A methionine on a helix near the target's N terminus lay at the heart of this site, touched by both chains of the starting antibody Fv. The target was a transposase IS204/IS1001/IS1096/IS1165 zinc-finger domain-containing protein from Candidatus Competibacteraceae, possibly a single domain of it.

Target sequence: MTENEVFEMILGIKEIQVDRVDWQDQSLHIHCSSIFEETLCPHCLKKRQVVNQTYERSFRDLPIAGKEVYVHLNQRQFYCPDCDRYFNESFSFVDPKRTMTRRYERYVYECCKASTIQKISAQEVNAH

Starting Fv: VH: EVQLQQSGPELVKPGASVKISCKASGYGITSRIVNWMKQSPEKSLEWIGEIDTRTGETTDNQKFKAKATLTVDKSSSTAYMQLKSLTSEDSAVYYCARNAFWYWGQGTSVTVSS VL: DIVLTQSPASLAVSLGQRATISCRASESLELYGFDLLQWYQQKPGQPPKVLIYANTNLFSGVPARFSGSGSGTDFSLNIHPVEEDDIAMYFCQQAYDTPYTFGGGTKLEIK

Modelled complex:
């Protein structure tokens, strides 16, 4: 299995494919692209494929191999001729304008919320 | 809704060849890797190989190297598998899958009978 | 080739109880701290559907009563509580090295 295919499976984000993986000292940069050529207009729900421009996006994700993970992809802006409007594609794994994936935001929230409970539980579990 | 559409069922005689197609339905899919699987009548699954739809490069299971040929039409990103010199042992359901085996076609039944 | 040994071949479980399906690999499937093993459900006349990716991760849209556990060479799929909709075949599959291989399957029935 190629490195790209391995990271596709590890990331588990069904809308994207991995194009390149860059290993750095403390971070892992995974460059991705959408597997879909088309998207639905949020106003009329018709399929659109005319890309007006792209924006480089970077999203912090769960760690891999002890490294901080950044998922990079170009967010596309489409044109809807029926609505005469531009719209940015949305991604199921991140909220609009955020720089962290939903699962990373949840991970951070749960770690902070449960940190005291986990310390107490870890002390008790270590008696096994 | 994302679906991979495979060509229809094949009923063929021993020694014939068949060519099965696999393409995205609904949304256009541009993912590079297409995998092919055989499922025997007793539900056993076997990986046949994979093809990069951008380059046409393949990685084949040696068990199927003489049996199956994987190709792609790069302009449509449609993948094909040709099975040659068919015998009754080739009777099975054949699947394509994309993106880490997450998107599967509906399957193509191949029945080889004399 | 990496051999995946699934057990049992057939399993009958009462509604609401726990079903546990085992998959053992002939060699470690670990890469970068992840086990490259997937679990699938297949109903008659349908293609396999992924339930679990990278051993422990629930695929999008899959109910939380499915879970994967284990590491290295020994893996389990758990279904708790078992529902009627879970009557199906279940397969493990390794994506560590070519040729990619599947377990022999486990038929789940409600008793």
């Amino acid at each position: 299995m190629t490195e790209n295919e391995v990271f596709e499976m590890i990331l588990g984000i069904k809308e994207i494919q991995v194009d390149r993986v860059d290993w750095q000292d403390q971070s892992l940069h995974i460059h991705c692209s959408s597997i879909f050529e088309e998207t639905l207009c949020p106003h009329c729900l018709k399929k659109r494929q005319v890309v007006n421009q792209t924006y480089e996006r970077s999203f912090r994700d769960l760690p891999i191999a002890g490294k901080e993970v950044y998922v990079h992809l170009n967010q596309r802006q489409f044109y809807c001729p029926d609505c005469d409007r531009y719209f940015n594609e949305s991604f199921s794994f991140v909220d609009p304008k955020r720089t962290m994936t939903r699962r990373y935001e949840r991970y951070v929230y749960e770690c902070c919320k449960a940190s005291t409970i986990q310390k107490i539980s870890a002390q008790e579990v270590n008696a096994h | 809704e994302v679906q991979l559409q495979q060509s229809g069922p094949e009923l063929v005689k021993p020694g014939a060849s068949v060519k099965i197609s696999c393409k995205a339905s609904g949304y256009g899919i541009t993912s590079r890797i297409v995998n092919w699987m055989k499922q025997s009548p007793e539900k056993s699954l076997e990986w046949i190989g994979e093809i990069d739809t951008r380059t046409g490069e393949t990685t084949d299971n040696q068990k199927f190297k003489a049996k199956a040929t994987l190709t792609v039409d790069k302009s449509s990103s449609t993948a094909y598998m040709q099975l040659k010199s068919l015998t009754s042992e080739d009777s099975a359901v054949y699947y394509c899958a994309r993106n880490a085996f997450w998107y599967w076609g509906q399957g193509t039944s191949v029945t080889v009978s004399s | 080739d990496i051999v995946l040994t699934q057990s049992p071949a057939s399993l009958a479980v009462s509604l609401g109880q726990r079903a546990t399906i085992s998959c053992r690999a002939s060699e470690s499937l670990e890469l970068y701290g992840f086990d490259l093993l997937q679990w699938y459900q297949q109903k008659p006349g349908q293609p396999p559907k992924v339930l679990i990716y990278a051993n422990t991760n629930l695929f999008s849209g899959v109910p939380a009563r499915f879970s994967g556990s284990g590491s290295g060479t020994d893996f389990s799929l758990n279904i708790h509580p078992v529902e009627e909709d879970d009557i199906a075949m279940y397969f493990c599959q390794q994506a560590y090295d070519t040729p990619y291989t599947f377990g022999g399957g486990t038929k789940l029935e409600i008793k």

All structures and binding outcomes here were computed predictions, with nothing measured. Numbering is sequential along each chain. Antibody residues are marked heavy or light, and all others, such as that methionine, M9, belong to the target.

The first mutant changed G to E at heavy position 26 and F to Y at light position 34, and it outperformed the start in silico. Heavy E26 kept a backbone hydrogen bond to K47. Light Y34 still rested on I10 and I64 but also reached P63, hydrogen bonding to its backbone. A hydroxyl can add a polar anchor without sacrificing ring packing, although neither mutation was tested alone. This became the working design.

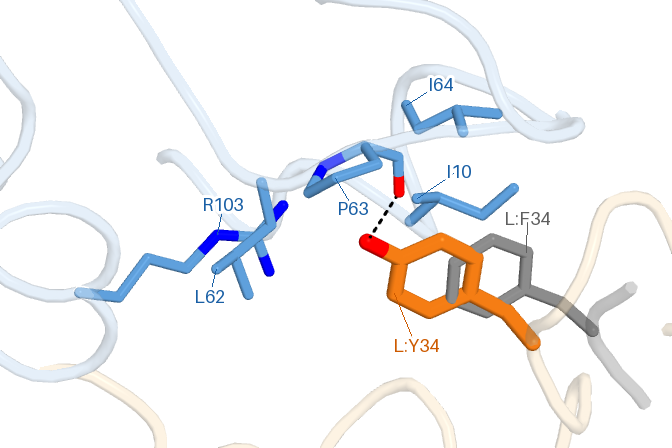
F to Y at light position 34, with the old side chain gray, the new one orange, and target residues including I10, P63 and I64 blue. Dashes in these pictures mark polar contacts in a single prediction; the text counts only contacts that most of the models share.

Changing R to N at heavy position 32, L to Y at light position 36 and N to W at light position 57 gave a mutant that severely underperformed the working design in silico. The original residues had engaged Q17, I10 and R103, respectively. No reliable binding arrangement emerged, so crowding by the larger rings was only a possible explanation.

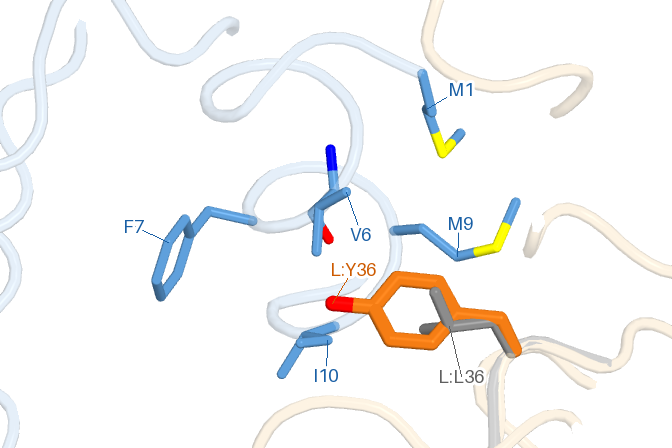
L to Y at light position 36, overlaid on the earlier pose near target V6, M9 and I10.

A lone mutation, Y to E at heavy position 27, underperformed in silico. The glutamate kept contact with K47 and formed a salt bridge with it, but elsewhere heavy W102 lost E8 and I13. Exposed salt bridges compete with water, and this one may not have repaid the loss of the ring.

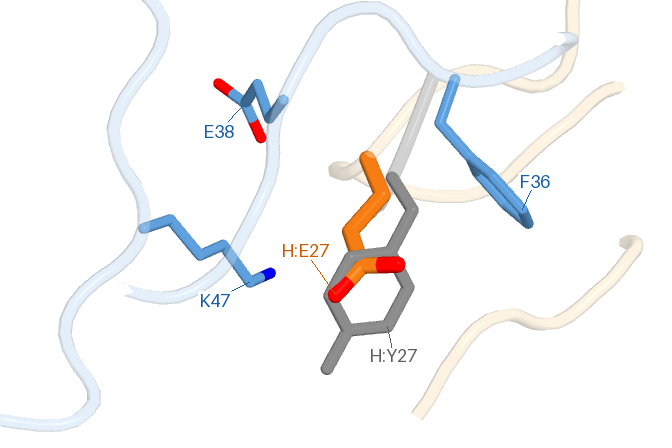
Y to E at heavy position 27, beside target F36, E38 and K47.

With G to R at position 28, S to D at position 31 and N to S at position 99, all in the heavy chain, the next mutant greatly underperformed in silico. Heavy S31 and N99 had both rested on I35, and the latter had bonded to the I16 backbone. The mutant could not be placed with confidence. Putting a charge beside hydrophobic I35 was one plausible cost.

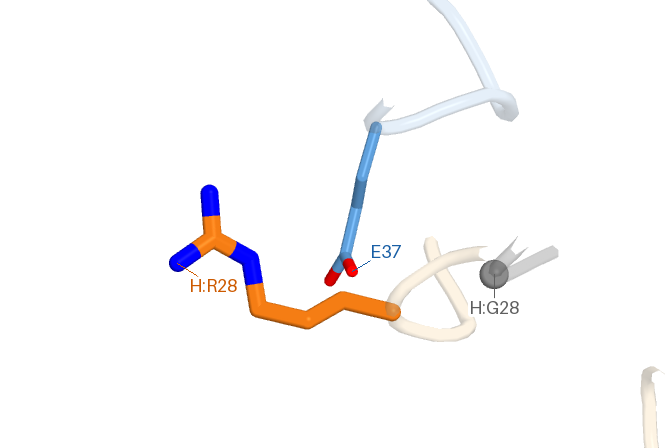
G to R at heavy position 28, overlaid on the earlier pose near target E37.

A large underperformance in silico followed from I to L at heavy position 33, Y to S at light position 32 and S to R at light position 60. The antibody adopted a different pose, with heavy residue 33 moving from E5 to P81 and D82, and light residue 60 leaving K14. Light Y32 had filled a hydrophobic patch of V6, F7, W23, I64 and A65, whereas serine only grazed L40. Removing that ring probably removed an anchor.

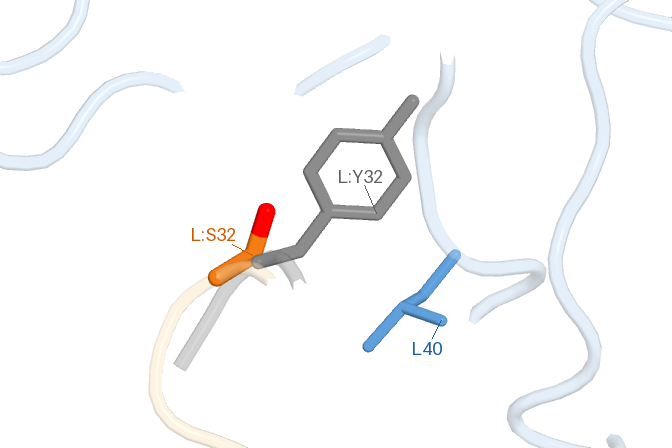
Y to S at light position 32 near target L40, with the old binder overlaid on the new pose.

The mutant combining G to A at heavy position 28, A to V at heavy position 100 and Y to L at light position 96 outperformed the working design in silico. Heavy A28 settled against E37, which glycine had only brushed. In CDR-H3, heavy V100 extended its reach from M9 to M1 and E5, while light L96 just skimmed M1. Small additions of nonpolar bulk may have improved the fit, though the credit could not be divided. All three mutations were carried forward.

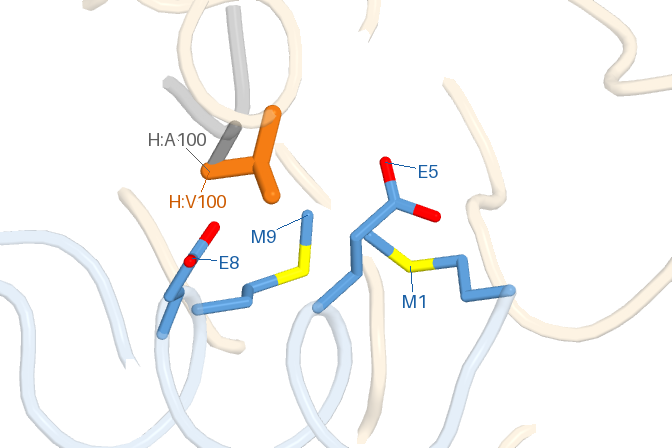
A to V at heavy position 100, among target M1, E5, E8 and M9.

Next came T to R at heavy position 30, V back to A at heavy position 100 and A to Y at light position 95, which together roughly matched the working design in silico. Heavy R30 gained hydrogen bonds to the S34 and I35 backbone but approached the like-charged R76. Heavy A100 and light Y95 retained only M9. Gains and losses may have cancelled, and the mutant was not kept.

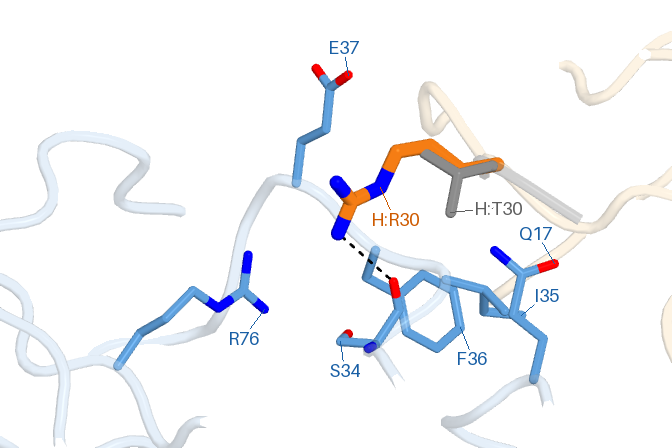
T to R at heavy position 30, near target Q17, S34, I35 and R76.

Pairing I to L at heavy position 33 with L to R at light position 96 underperformed in silico. The heavy residue still lay against E5 and the light one still grazed M1, so the contacts did not explain the decline.

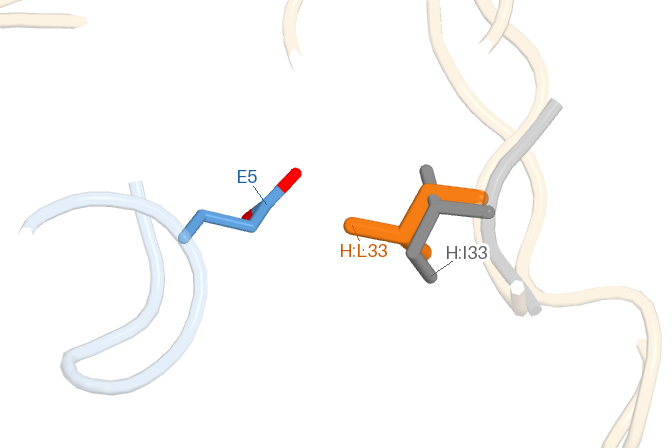
I to L at heavy position 33, beside target E5.

Performance in silico stayed about level after Y to R at heavy position 27 and A to E at heavy position 28. Arginine exchanged the tyrosine's packing on E38 and K47 for contact with F36, plus a salt bridge to E38 and a hydrogen bond to its backbone. Heavy E28 lost the alanine's closer fit against E37. The trade appeared even, and the working design stood.

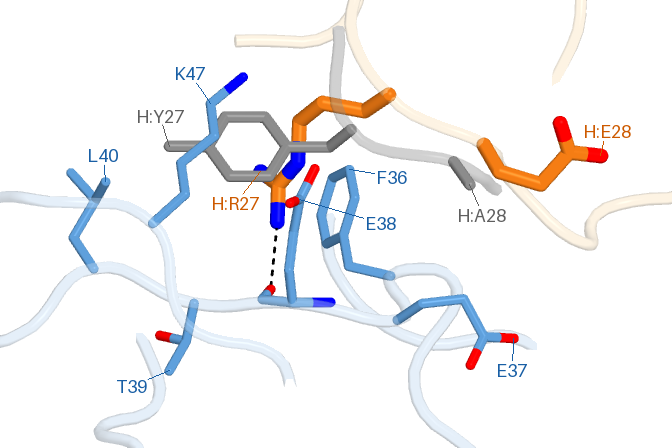
Y to R at heavy position 27 and A to E at heavy position 28, near target F36, E37, E38 and K47.

On its own, L to V at light position 96 performed much like the working design in silico and was not adopted. Either side chain scarcely reached M1, suggesting that this peripheral position tolerated a small change in size.

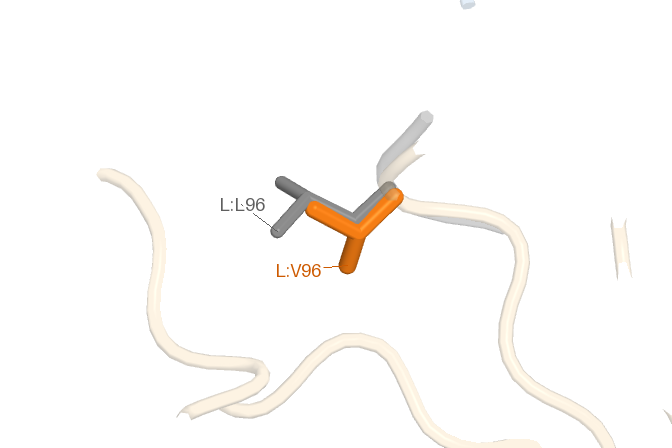
L to V at light position 96, with no target residue close enough to be drawn.

A mutant carrying Y to F at heavy position 27, L to W at light position 31 and Y to F at light position 32 underperformed by a wide margin in silico. Heavy F27 and light W31 both broadened their contacts, the latter spreading from V6 onto F7 and I10. Light F32, however, kept only W23 and A65 and lost the backbone hydrogen bond with A65. The tryptophan may have displaced its neighbor, or the missing hydroxyl may have mattered.

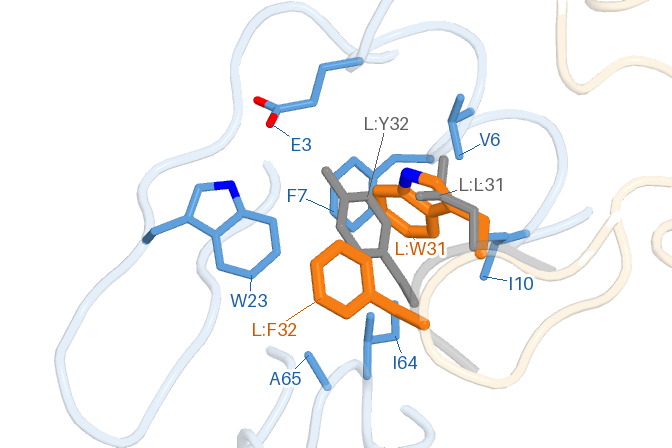
Y to F at light position 32 and L to W at light position 31, near target V6, F7, I10, W23 and A65.

The combination of S to I at heavy position 31, W to T at heavy position 102 and Y to W at light position 32 underperformed in silico. Light W32 preserved most of the tyrosine's contacts, while heavy residue 31 lost its bond to Q17. Heavy W102 had covered E8, M9, G12, I13 and K14, and threonine held none of them. Losing that broad surface was the likeliest cause.

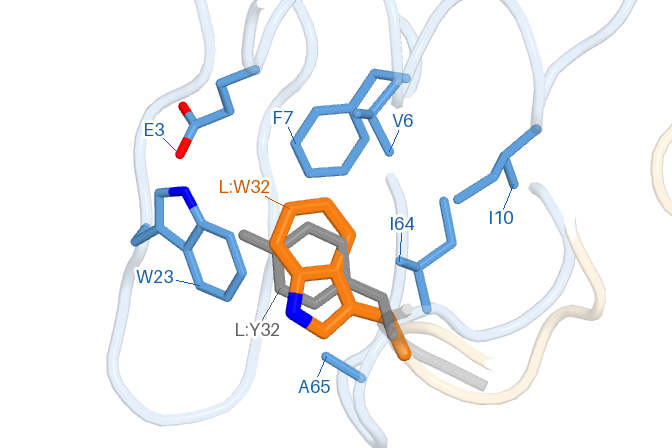
Y to W at light position 32, among target V6, F7, W23, I64 and A65.

In the light chain, L to N at position 31, Y to E at position 32 and Y to N at position 34 together underperformed drastically in silico. No dependable complex was predicted. These CDR-L1 residues had covered V6, F7, I10, W23 and I64, a greasy surface that would presumably offer polar side chains little in return for shedding water.

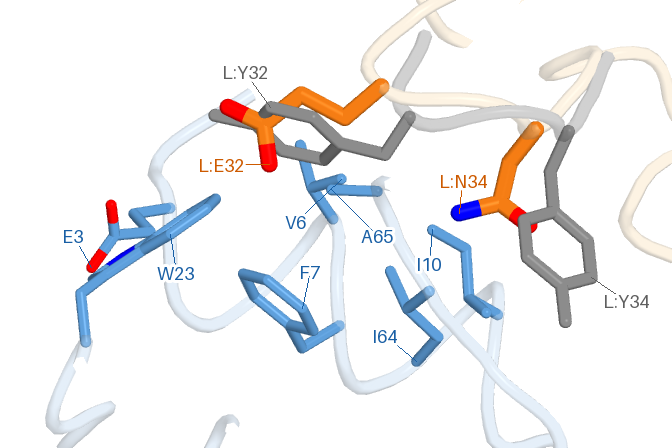
Y to E at light position 32 and Y to N at light position 34, overlaid on the earlier pose near target F7, I10, W23 and I64.

Changing only F to L at light position 59 outperformed the working design in silico. Both side chains lay against K14, so the local contact offered no clear reason. Farther away, heavy E26 and T30 gained hydrogen bonds, while heavy V100 and W102 lost some packing. The smaller CDR-L2 residue may have let the Fv settle differently. The mutation joined the working design.

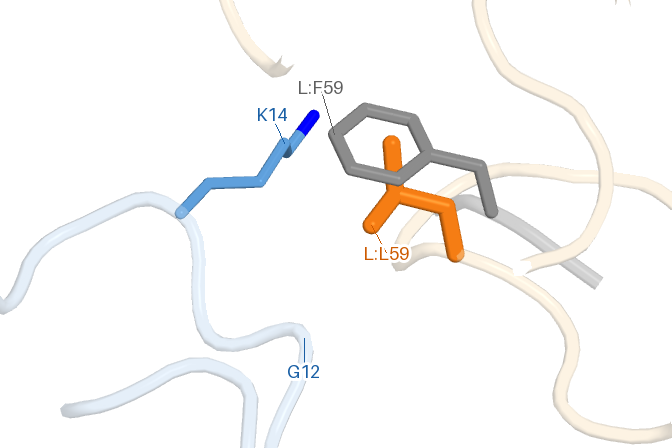
F to L at light position 59, beside target G12 and K14.

With N to L at heavy position 99 and F to M at heavy position 101, the antibody underperformed in silico. Heavy L99 touched E8, K14 and Q17, but its side chain could not replace the asparagine's hydrogen bonds to the K14 and I16 backbone. Heavy M101 lost the ring's contact with M9. Either loss could have contributed.

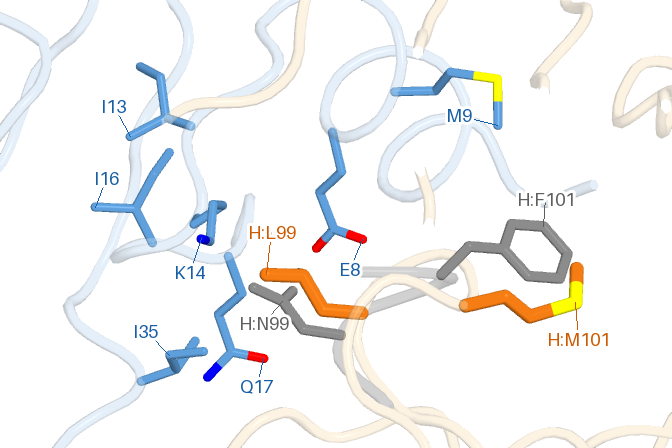
N to L at heavy position 99 and F to M at heavy position 101, near target M9, K14, I16 and I35.

Another mutant brought together Y to D at heavy position 27, S to T at heavy position 31 and L to K at light position 31, and it underperformed in silico. Heavy T31 stayed on I35, but heavy D27 gave up F36 and K47, and light K31 left V6 and merely brushed I10. Both charged residues seemed poor substitutes for nonpolar packing.

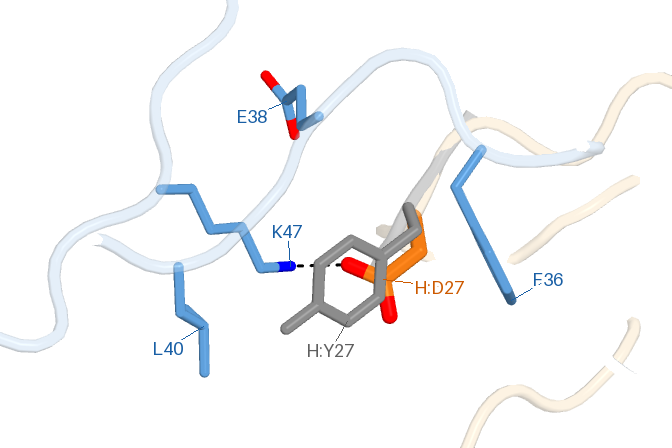
Y to D at heavy position 27, near target F36, E38, L40 and K47.

Mutating T to N at heavy position 30, Y to D at light position 34 and A to G at light position 54 led to steep underperformance in silico. Heavy T30 had bonded to Q17 and I35, light Y34 had covered I10, P63 and I64, and light A54 had grazed M9. The mutant's placement was too uncertain to interpret, although aspartate seemed ill suited to the tyrosine's hydrophobic surroundings.

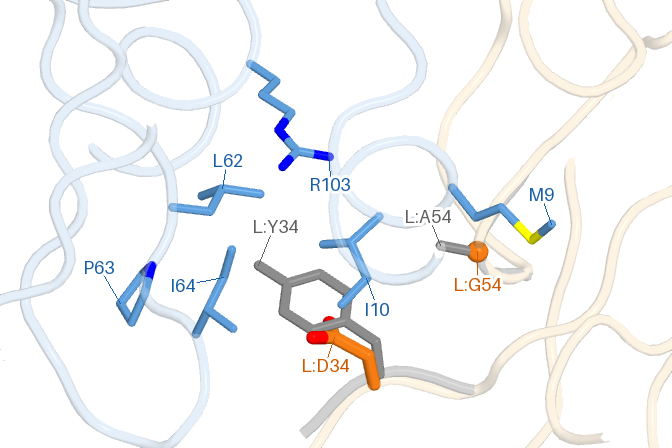
Y to D at light position 34 and A to G at light position 54, overlaid on the earlier pose near target M9, I10, P63 and I64.

The best design overall carried heavy E26, A28 and V100 with light Y34, L59 and L96. It far outperformed the start in silico, and its interface was predicted with confidence.

Final Fv: VH: EVQLQQSGPELVKPGASVKISCKASEYAITSRIVNWMKQSPEKSLEWIGEIDTRTGETTDNQKFKAKATLTVDKSSSTAYMQLKSLTSEDSAVYYCARNVFWYWGQGTSVTVSS VL: DIVLTQSPASLAVSLGQRATISCRASESLELYGYDLLQWYQQKPGQPPKVLIYANTNLLSGVPARFSGSGSGTDFSLNIHPVEEDDIAMYFCQQALDTPYTFGGGTKLEIK

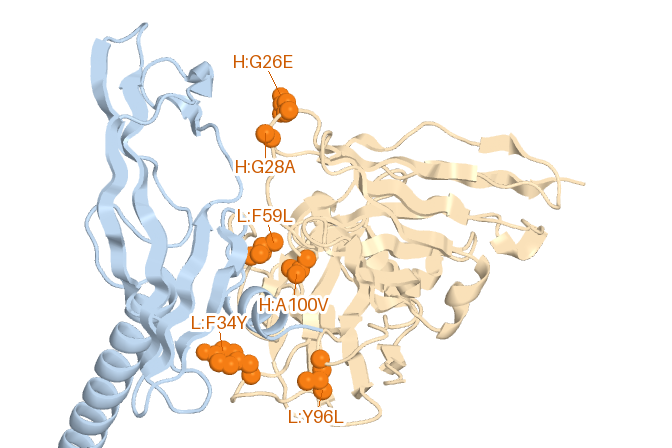
The whole final complex, with the target pale blue, the binder pale orange and side chains that differ from the start as orange spheres.

Against this target, the predictions favored tyrosines at light positions 32 and 34, covering the hydrophobic surface around F7, I10, W23 and I64 and bonding to the backbone at A65 and P63, with light L31 beside them on V6. Around M9, they favored a small nonpolar residue at heavy position 100 and the rings of heavy F101 and W102. Heavy N99 and T30 supplied compact polar side chains for the target backbone at K14, I16 and I35. Leucine was preferred to phenylalanine at light position 59, and heavy position 27 fared better in designs with tyrosine or arginine than with an acid. Although most mutations were tested in groups, the predictions argued against making the hydrophobic CDR-L1 residues small and polar or charged, crowding them with new rings, or stripping CDR-H3 of its aromatic surface and hydrogen bonds.